# A minibinder against a CheX-like domain

The target is a bacterial chemotaxis phosphatase CheX-like domain-containing protein.

Target sequence: MSGEMMKVMHQAISDVMNKMFFLPVQVNAKEFSMREWFSTELRLFGATVSLTGGTLKGSSYLLIPAGVVKEMTANFLGVAEKEINVQQEGDTVKEALNMVTGNMLSQFDKKGLLRIGIPQLIGESDLSAGKLDQFNKGAIFIETEHSRMAAGIVMNSADKR

Starting binder: MKVKALTYFGLEITVELFEEDDKKFVKSIFKTKGGRTRTFFAEVDDEDFDELKERIKEDVENNGKLSVDVDGKFYRLNIKKVKIV

The two are predicted to dock like this:
């Protein structure tokens, strides 16, 4: 597991959330399970994107409570929260993941060997409390002023066993 | 140089590299479907200007991504379409 990749990912998350979504965040360095982290949250949005290049395969993801997504979407689009629909919220999470992943790769993969796929929403059934621990590997636990979110990045190679 | 791009989720991006009074600048404009605009503007040195220009030319030729400057950091964004204007 690359400590440099995680460090760059931490920085990318903070930069993007602050500058594009006006949502200051801080990484919590303690280890949690995803189920523990979101135990008080009723509904999450999730997005994932594939990373591919040569023998490398991986993914990155965001998991964000619905209340935080509504705030992000209002900030991003410049509209009142009551005027936001669920499609706009999904698009916002996907765009946030596109930006975070792209920011991270611009620094970590300077040679451009990795390609970013098109971000997609994680289905609601995969975000239920009983299934959240599928996202524990490579997890990054993130605090906002009033809530929490999570991100992750996982990379595998043909040389990994 | 002026480049326009569109992400898969409706974000419009304009990147402009220009010179004025022997100084070099980069301007990045992000416009959302809701009409909110974010503008980043910076003076850059010759090396960074040339590097970004070359990255953008490669991005346009290879399609599918665009290097932009956001407050002094380069981002590589997944793009539906891109062209030099």
């Amino acid at each position: 597991m690359s400590g440099e990749m995680m460090k760059v990912m931490h920085q990318a998350i903070s930069d993007v959330m602050n500058k594009m979504f006006f949502l200051p965040v801080q990484v919590n360095a303690k280890e949690f399970s995803m189920r523990e982290w979101f135990s008080t949250e009723l509904r999450l949005f999730g997005a994932t994107v594939s990373l591919t290049g040569g023998t490398l395969k991986g993914s990155s993801y965001l998991l964000i409570p619905a209340g935080v997504v509504k705030e992000m979407t209002a900030n991003f689009l410049g509209v009142a929260e009551k005027e936001i629909n669920v499609q706009q919220e999904g698009d916002t999470v996907k765009e946030a993941l596109n930006m975070v992943t792209g920011n991270m790769l611009s620094q970590f993969d300077k040679k451009g060997l990795l390609r970013i796929g098109i971000p997609q929403l994680i289905g609601e059934s995969d975000l239920s409390a009983g299934k959240l621990d599928q996202f524990n590997k490579g997890a990054i636990f993130i605090e906002t002023e009033h809530s929490r979110m999570a991100a992750g990045i996982v990379m595998n190679s043909a040389d990994k066993r | 140089m002026k480049v326009k791009a569109l992400t898969y989720f409706g974000l419009e991006i304009t990147v402009e590299l220009f010179e004025e009074d022997d100084k070099k600048f980069v301007k990045s404009i992000f416009k959302t479907k809701g009409g909110r605009t974010r503008t980043f503007f910076a003076e850059v040195d010759d090396e960074d200007f040339d590097e970004l220009k070359e990255r953008i030319k490669e991005d346009v030729e290879n399609n599918g991504k665009l290097s932009v400057d956001v407050d002094g950091k380069f981002y590589r964004l997944n793009i539906k379409k891109v062209k030099i204007v």

All structures and binding changes described here are computed predictions, with no laboratory measurement behind them.

## The loop at position 63 and strand 6

The first design changes N to G at position 63, a binder loop site with no lasting contact with the target. The mutation is predicted to be advantageous, and this design becomes the template, the best so far and the basis for the next mutation. Glycine makes no lasting contact here either, so the contacts do not explain the gain, though its flexibility may suit the loop.

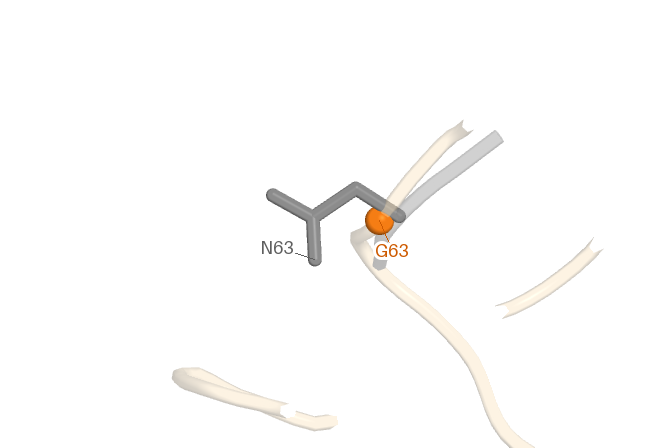
N to G at position 63, with the old residue gray and the new one orange; target residues, blue in close-ups, are too distant to appear. The close-ups each come from a single predicted structure, whose polar contacts are dashed; some don't hold up in repeat predictions, and the text doesn't count them.

On strand 6, the next design changes F to L at position 74, whose backbone hydrogen-bonds to target S106. It is expected to be a stronger binder and replaces the template. The backbone bond persists, while binder Y75 switches its hydrogen bond from target N103 to D15, and binder K73 loses its salt bridge to that aspartate. Leucine may act indirectly, by letting the strand settle differently.

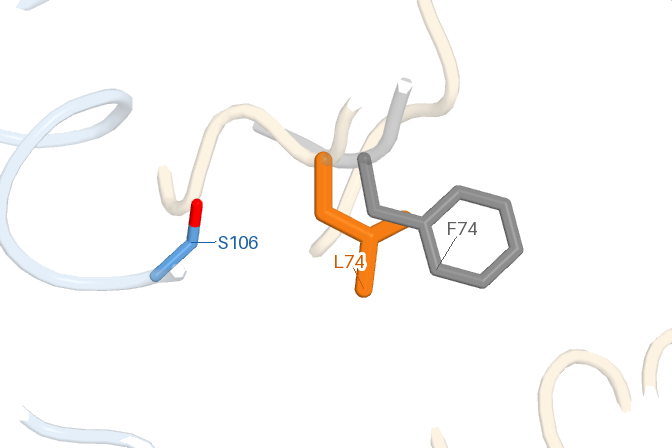
F to L at position 74, beside target S106.

N to F at position 78 replaces a side chain that hydrogen-bonds to the backbone of target I116 and G117. The change is predicted to destabilize the complex, so asparagine stays. Phenylalanine keeps a backbone bond to target N98 and rests against N98 and I116, but its ring cannot replace the side-chain hydrogen bonds. This target loop appears to prefer a polar partner.

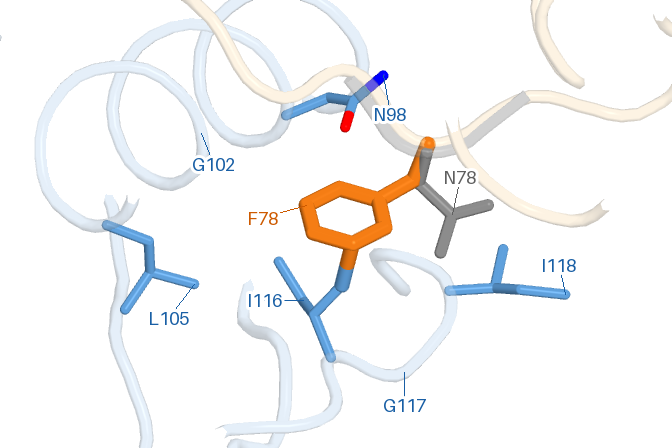
N to F at position 78, with target N98, I116, G117 and I118.

Back at position 74, L to H alters the residue whose backbone meets target S106. A weaker binder is expected, and leucine is retained. Histidine makes the same bond, leaving no explanation in the contacts. Since phenylalanine also trails leucine, the site may favor aliphatic side chains over rings.

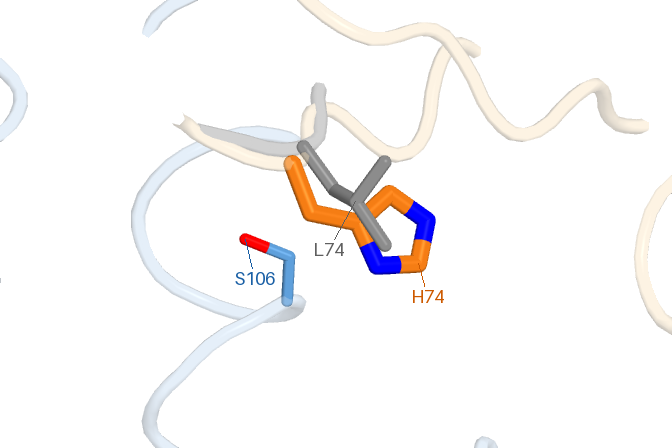
L to H at position 74, beside target S106.

Y to H at position 75 exchanges a tyrosine that lies against target V16 and N103 and hydrogen-bonds to D15. This mutation is predicted to be damaging and is dropped. Histidine touches and bonds to target N103 but loses V16 and D15, although binder K73 regains its salt bridge. Tyrosine's length probably lets it serve a hydrophobic patch and a carboxylate at once.

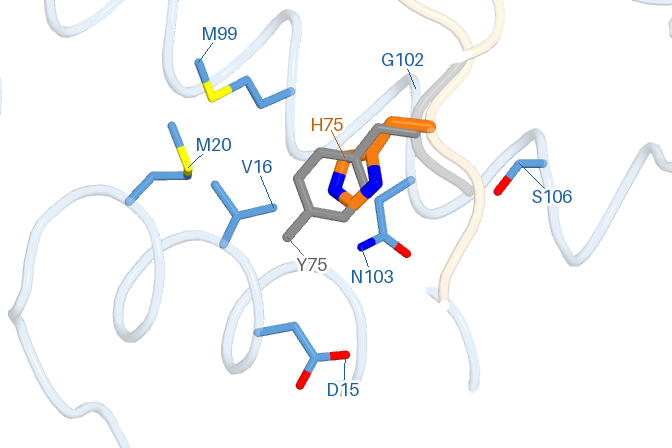
Y to H at position 75, with target D15, V16 and N103 among its neighbors.

## Along the target helix from D15 to M20

On strand 3, F to I at position 30 replaces a ring that sits against target M20. The design is expected to be a weaker binder, and the template stands. Isoleucine still touches the methionine, while binder Y75 loses its bond to target D15 and binder K73 pairs with that residue instead. A broad aromatic face may fit the methionine better than a branched chain does.

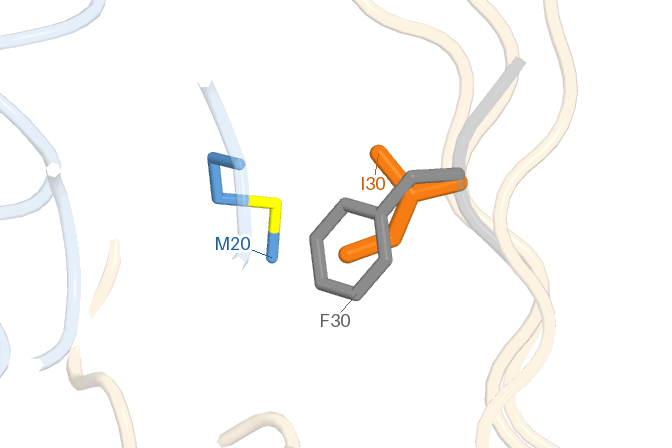
F to I at position 30, next to target M20.

K to S at position 73 shortens a strand 6 lysine that has no persistent target contact in the template. The mutation is predicted to stabilize the complex and is carried forward. Serine hydrogen-bonds to target D15 and K19, and the backbones of binder V70 and G71's predecessor in the finished fold, D71, also bond to K19, while the salt bridge from binder D71 disappears. Removing a long, positive side chain plausibly lets the target lysine nestle among these acceptors.

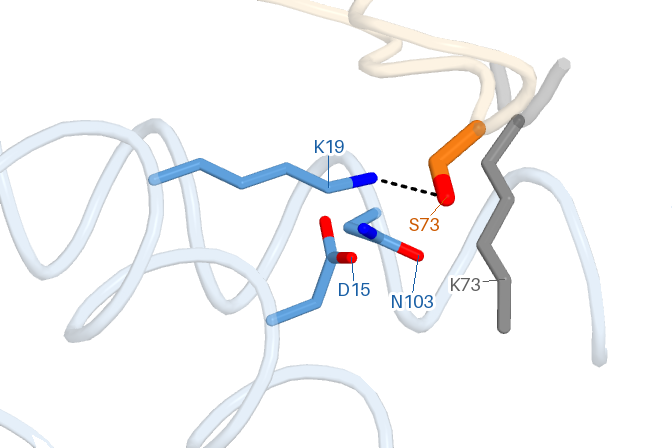
K to S at position 73, with target D15, K19 and N103.

Next comes L to V at position 74, where leucine now leans on target S106 as well as bonding to it through the backbone. Valine is predicted to be tolerated, with no clear gain, so the template keeps leucine. Both contacts survive, suggesting that a smaller aliphatic group is enough.

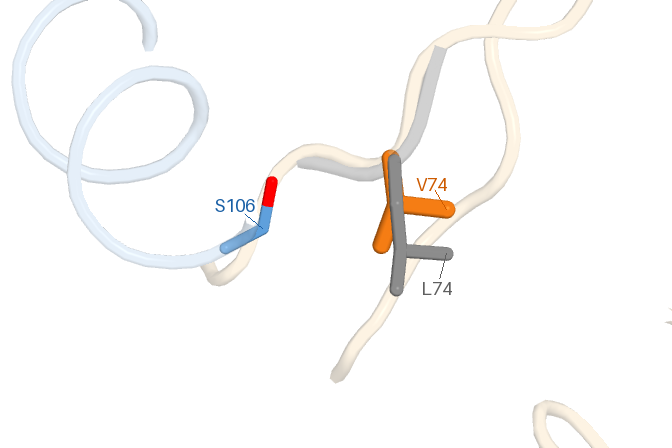
L to V at position 74, beside target S106.

## The surface around target F76, E95 and M99

On strand 2, L to I at position 11 reshapes a side chain nestled against target F76 and E95. The prediction is a less stable complex, and leucine remains. Isoleucine touches the same two residues, but binder L77 loses contact with target N98. Branching nearer the backbone may disturb the fit even when size and hydrophobicity are conserved.

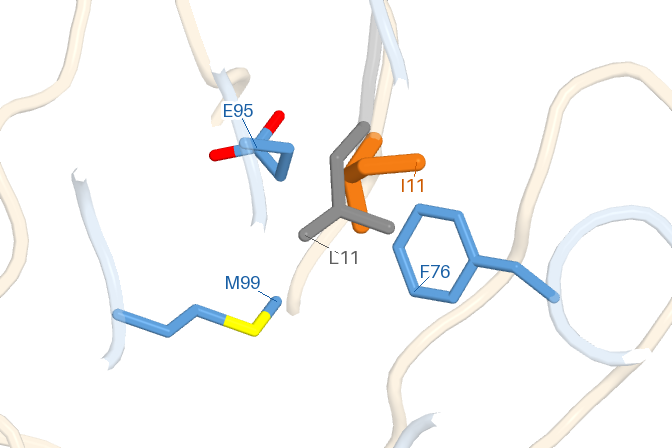
L to I at position 11, with target F76, E95 and M99.

L to H at position 77 puts a polar ring on strand 6, where leucine contacts target N98 and M99. This design is expected to be a much weaker binder and is set aside. Histidine retains only M99. Farther off, the backbone bonds from binder V70 and D71 to target K19 vanish, as does the bond from binder S73 to target D15. A poor match to the nonpolar methionine may shift the strand and its preceding loop.

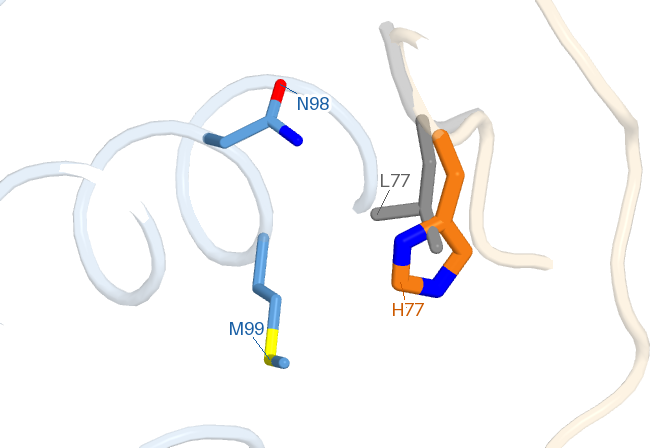
L to H at position 77, facing target N98 and M99.

L to Q at position 11 again replaces the leucine lying against target F76 and E95. It is predicted to be damaging and is not kept. Glutamine preserves both contacts, yet binder S73 loses its bonds to target D15 and K19. Together with the isoleucine result, this suggests that leucine's particular shape helps seat the binder.

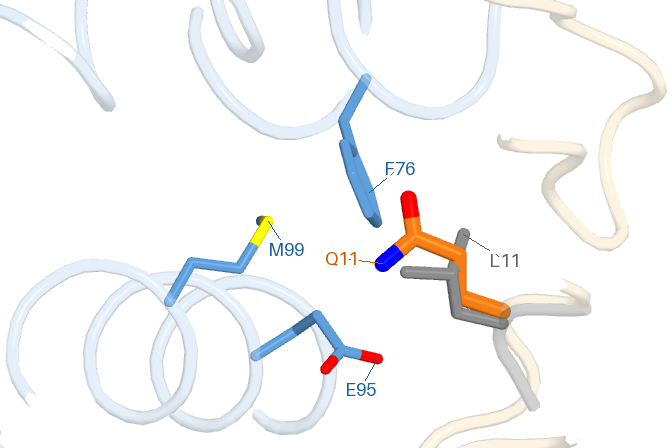
L to Q at position 11, with target F76, E95 and M99.

## Polar contacts and the M20 patch

One design combines four mutations: G to E at position 34, R to Q at position 38, K to E at position 65, and D to G at position 71. In the template, loop residue G34 only grazes target L77 and V79. Binder R38, on strand 4, bonds to the backbone of target M20, N75 and F76 and lies against M20 and F22. Binder K65, on strand 5, sits near the like charge of target R115, and binder D71 touches target K19 and bonds to it through the backbone.

The combination is predicted to be advantageous, and all four enter the template. Binder E34 rests on target L77 and hydrogen-bonds to Q88, while binder K33 gains a salt bridge to target D91. Binder Q38 keeps only the bond to target M20, binder E65 brushes target R115 and I116, and binder G71 retains the backbone bond. New loop contacts and relief of charge repulsion could both contribute, but no single mutation can be credited.

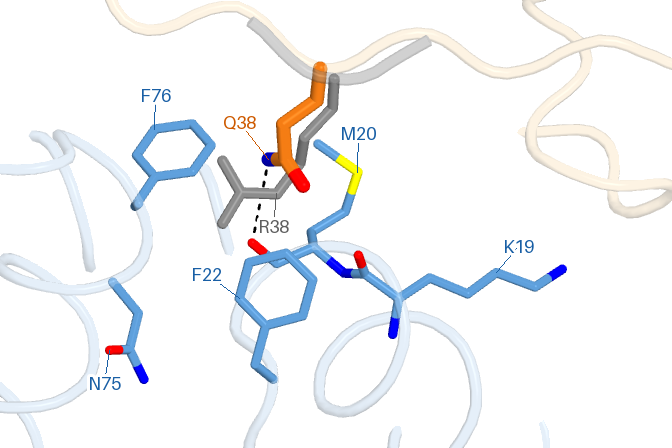
R to Q at position 38, one of the four mutations, with target M20, F22, N75 and F76.

R to Q at position 76 removes a strand 6 arginine that forms a salt bridge with target D109, bonds to the backbone of D109 and L114, and touches G102, L105 and S106. Predicted binding is essentially unchanged, and arginine stays. Glutamine keeps only the packing against target G102 and the backbone-to-backbone bond with it. The arginine's extra interactions may barely repay the cost of ordering and desolvating it.

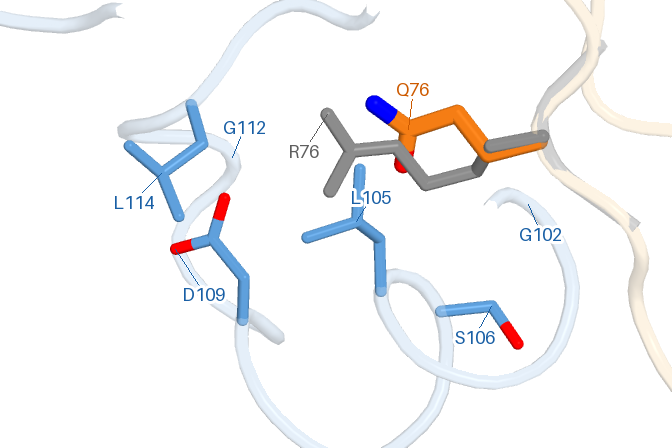
R to Q at position 76, with target G102, L105, S106, D109 and L114.

G to N at position 71 adds a side chain where the binder's loop backbone bonds to target K19. The change is predicted to be tolerated without benefit, so glycine is retained. The bond persists, and binder Y75 gains contact with target M20. Because the interaction uses the backbone, it probably depends little on the side chain.

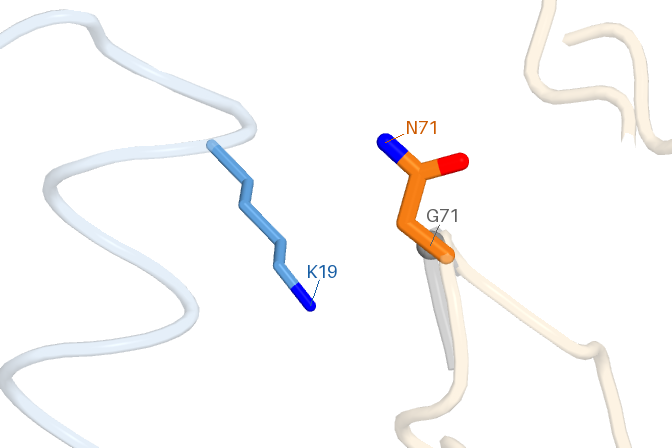
G to N at position 71, beside target K19.

F to E at position 30 substitutes a carboxylate for the ring that now covers target M20 and M99. The mutation is predicted to destabilize the complex severely and is rejected. Glutamate scarcely reaches either methionine, and other contacts fall away, including the salt bridge from binder K33 to target D91. Lost packing and a charge beside nonpolar surface are the likely causes.

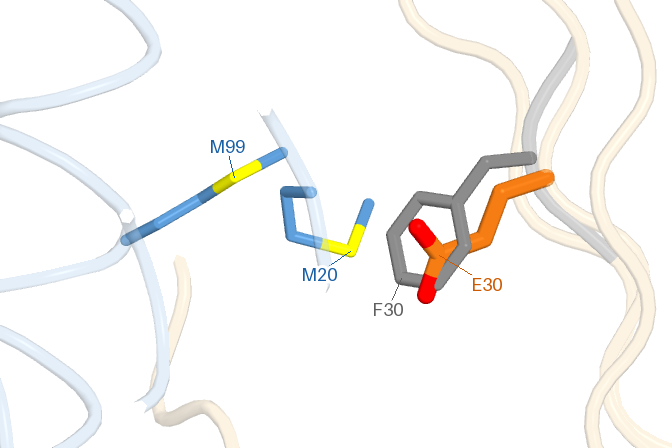
F to E at position 30, with target M20 and M99.

## What the target asks of a binder

The best design overall is the template from the four-mutation step, carrying E34, Q38, G63, E65, G71, S73 and L74. It is expected to be a far stronger binder than the starting design, and its interface is modelled with confidence. In this complex, the backbone of binder G63 also bonds to target R115.

Final binder: MKVKALTYFGLEITVELFEEDDKKFVKSIFKTKEGRTQTFFAEVDDEDFDELKERIKEDVENGGELSVDVGGSLYRLNIKKVKIV

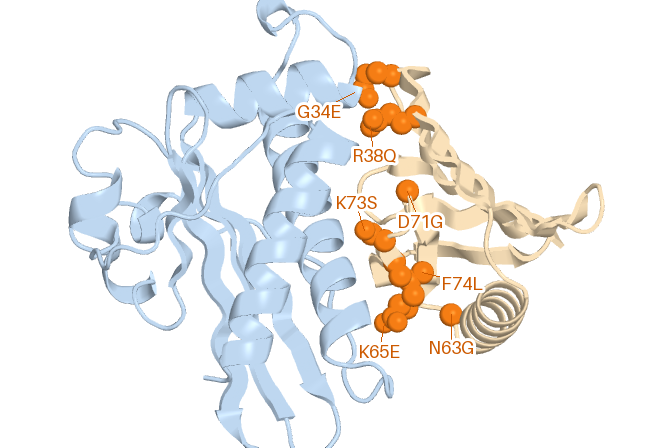
The whole final complex, with the target pale blue, the binder pale orange and the side chains that differ from the start as orange spheres.

The predictions favor a closely fitted hydrophobic center on the binder: phenylalanine at position 30 over target M20 and M99, leucine at 77 against target N98 and M99, and leucine at 11 against target F76 and E95. Around it, they favor well-placed hydrogen bonds, with tyrosine at 75 reaching target D15, a small serine at 73 joining target D15 and K19, and asparagine at 78 meeting the backbone of target I116 and G117. Binder E34, Q38, E65 and G71 are supported only as a group.

Positions that bond through their backbone can allow more freedom: leucine or valine at 74, glycine or asparagine at 71, and arginine or glutamine at 76. The predictions argue most strongly against a charged or polar residue facing the methionines, as with glutamate at 30 or histidine at 77. They also disfavor the rings tried at 74 and 78, histidine at 75, glutamine at 11, and even the seemingly conservative isoleucine at 11 or 30.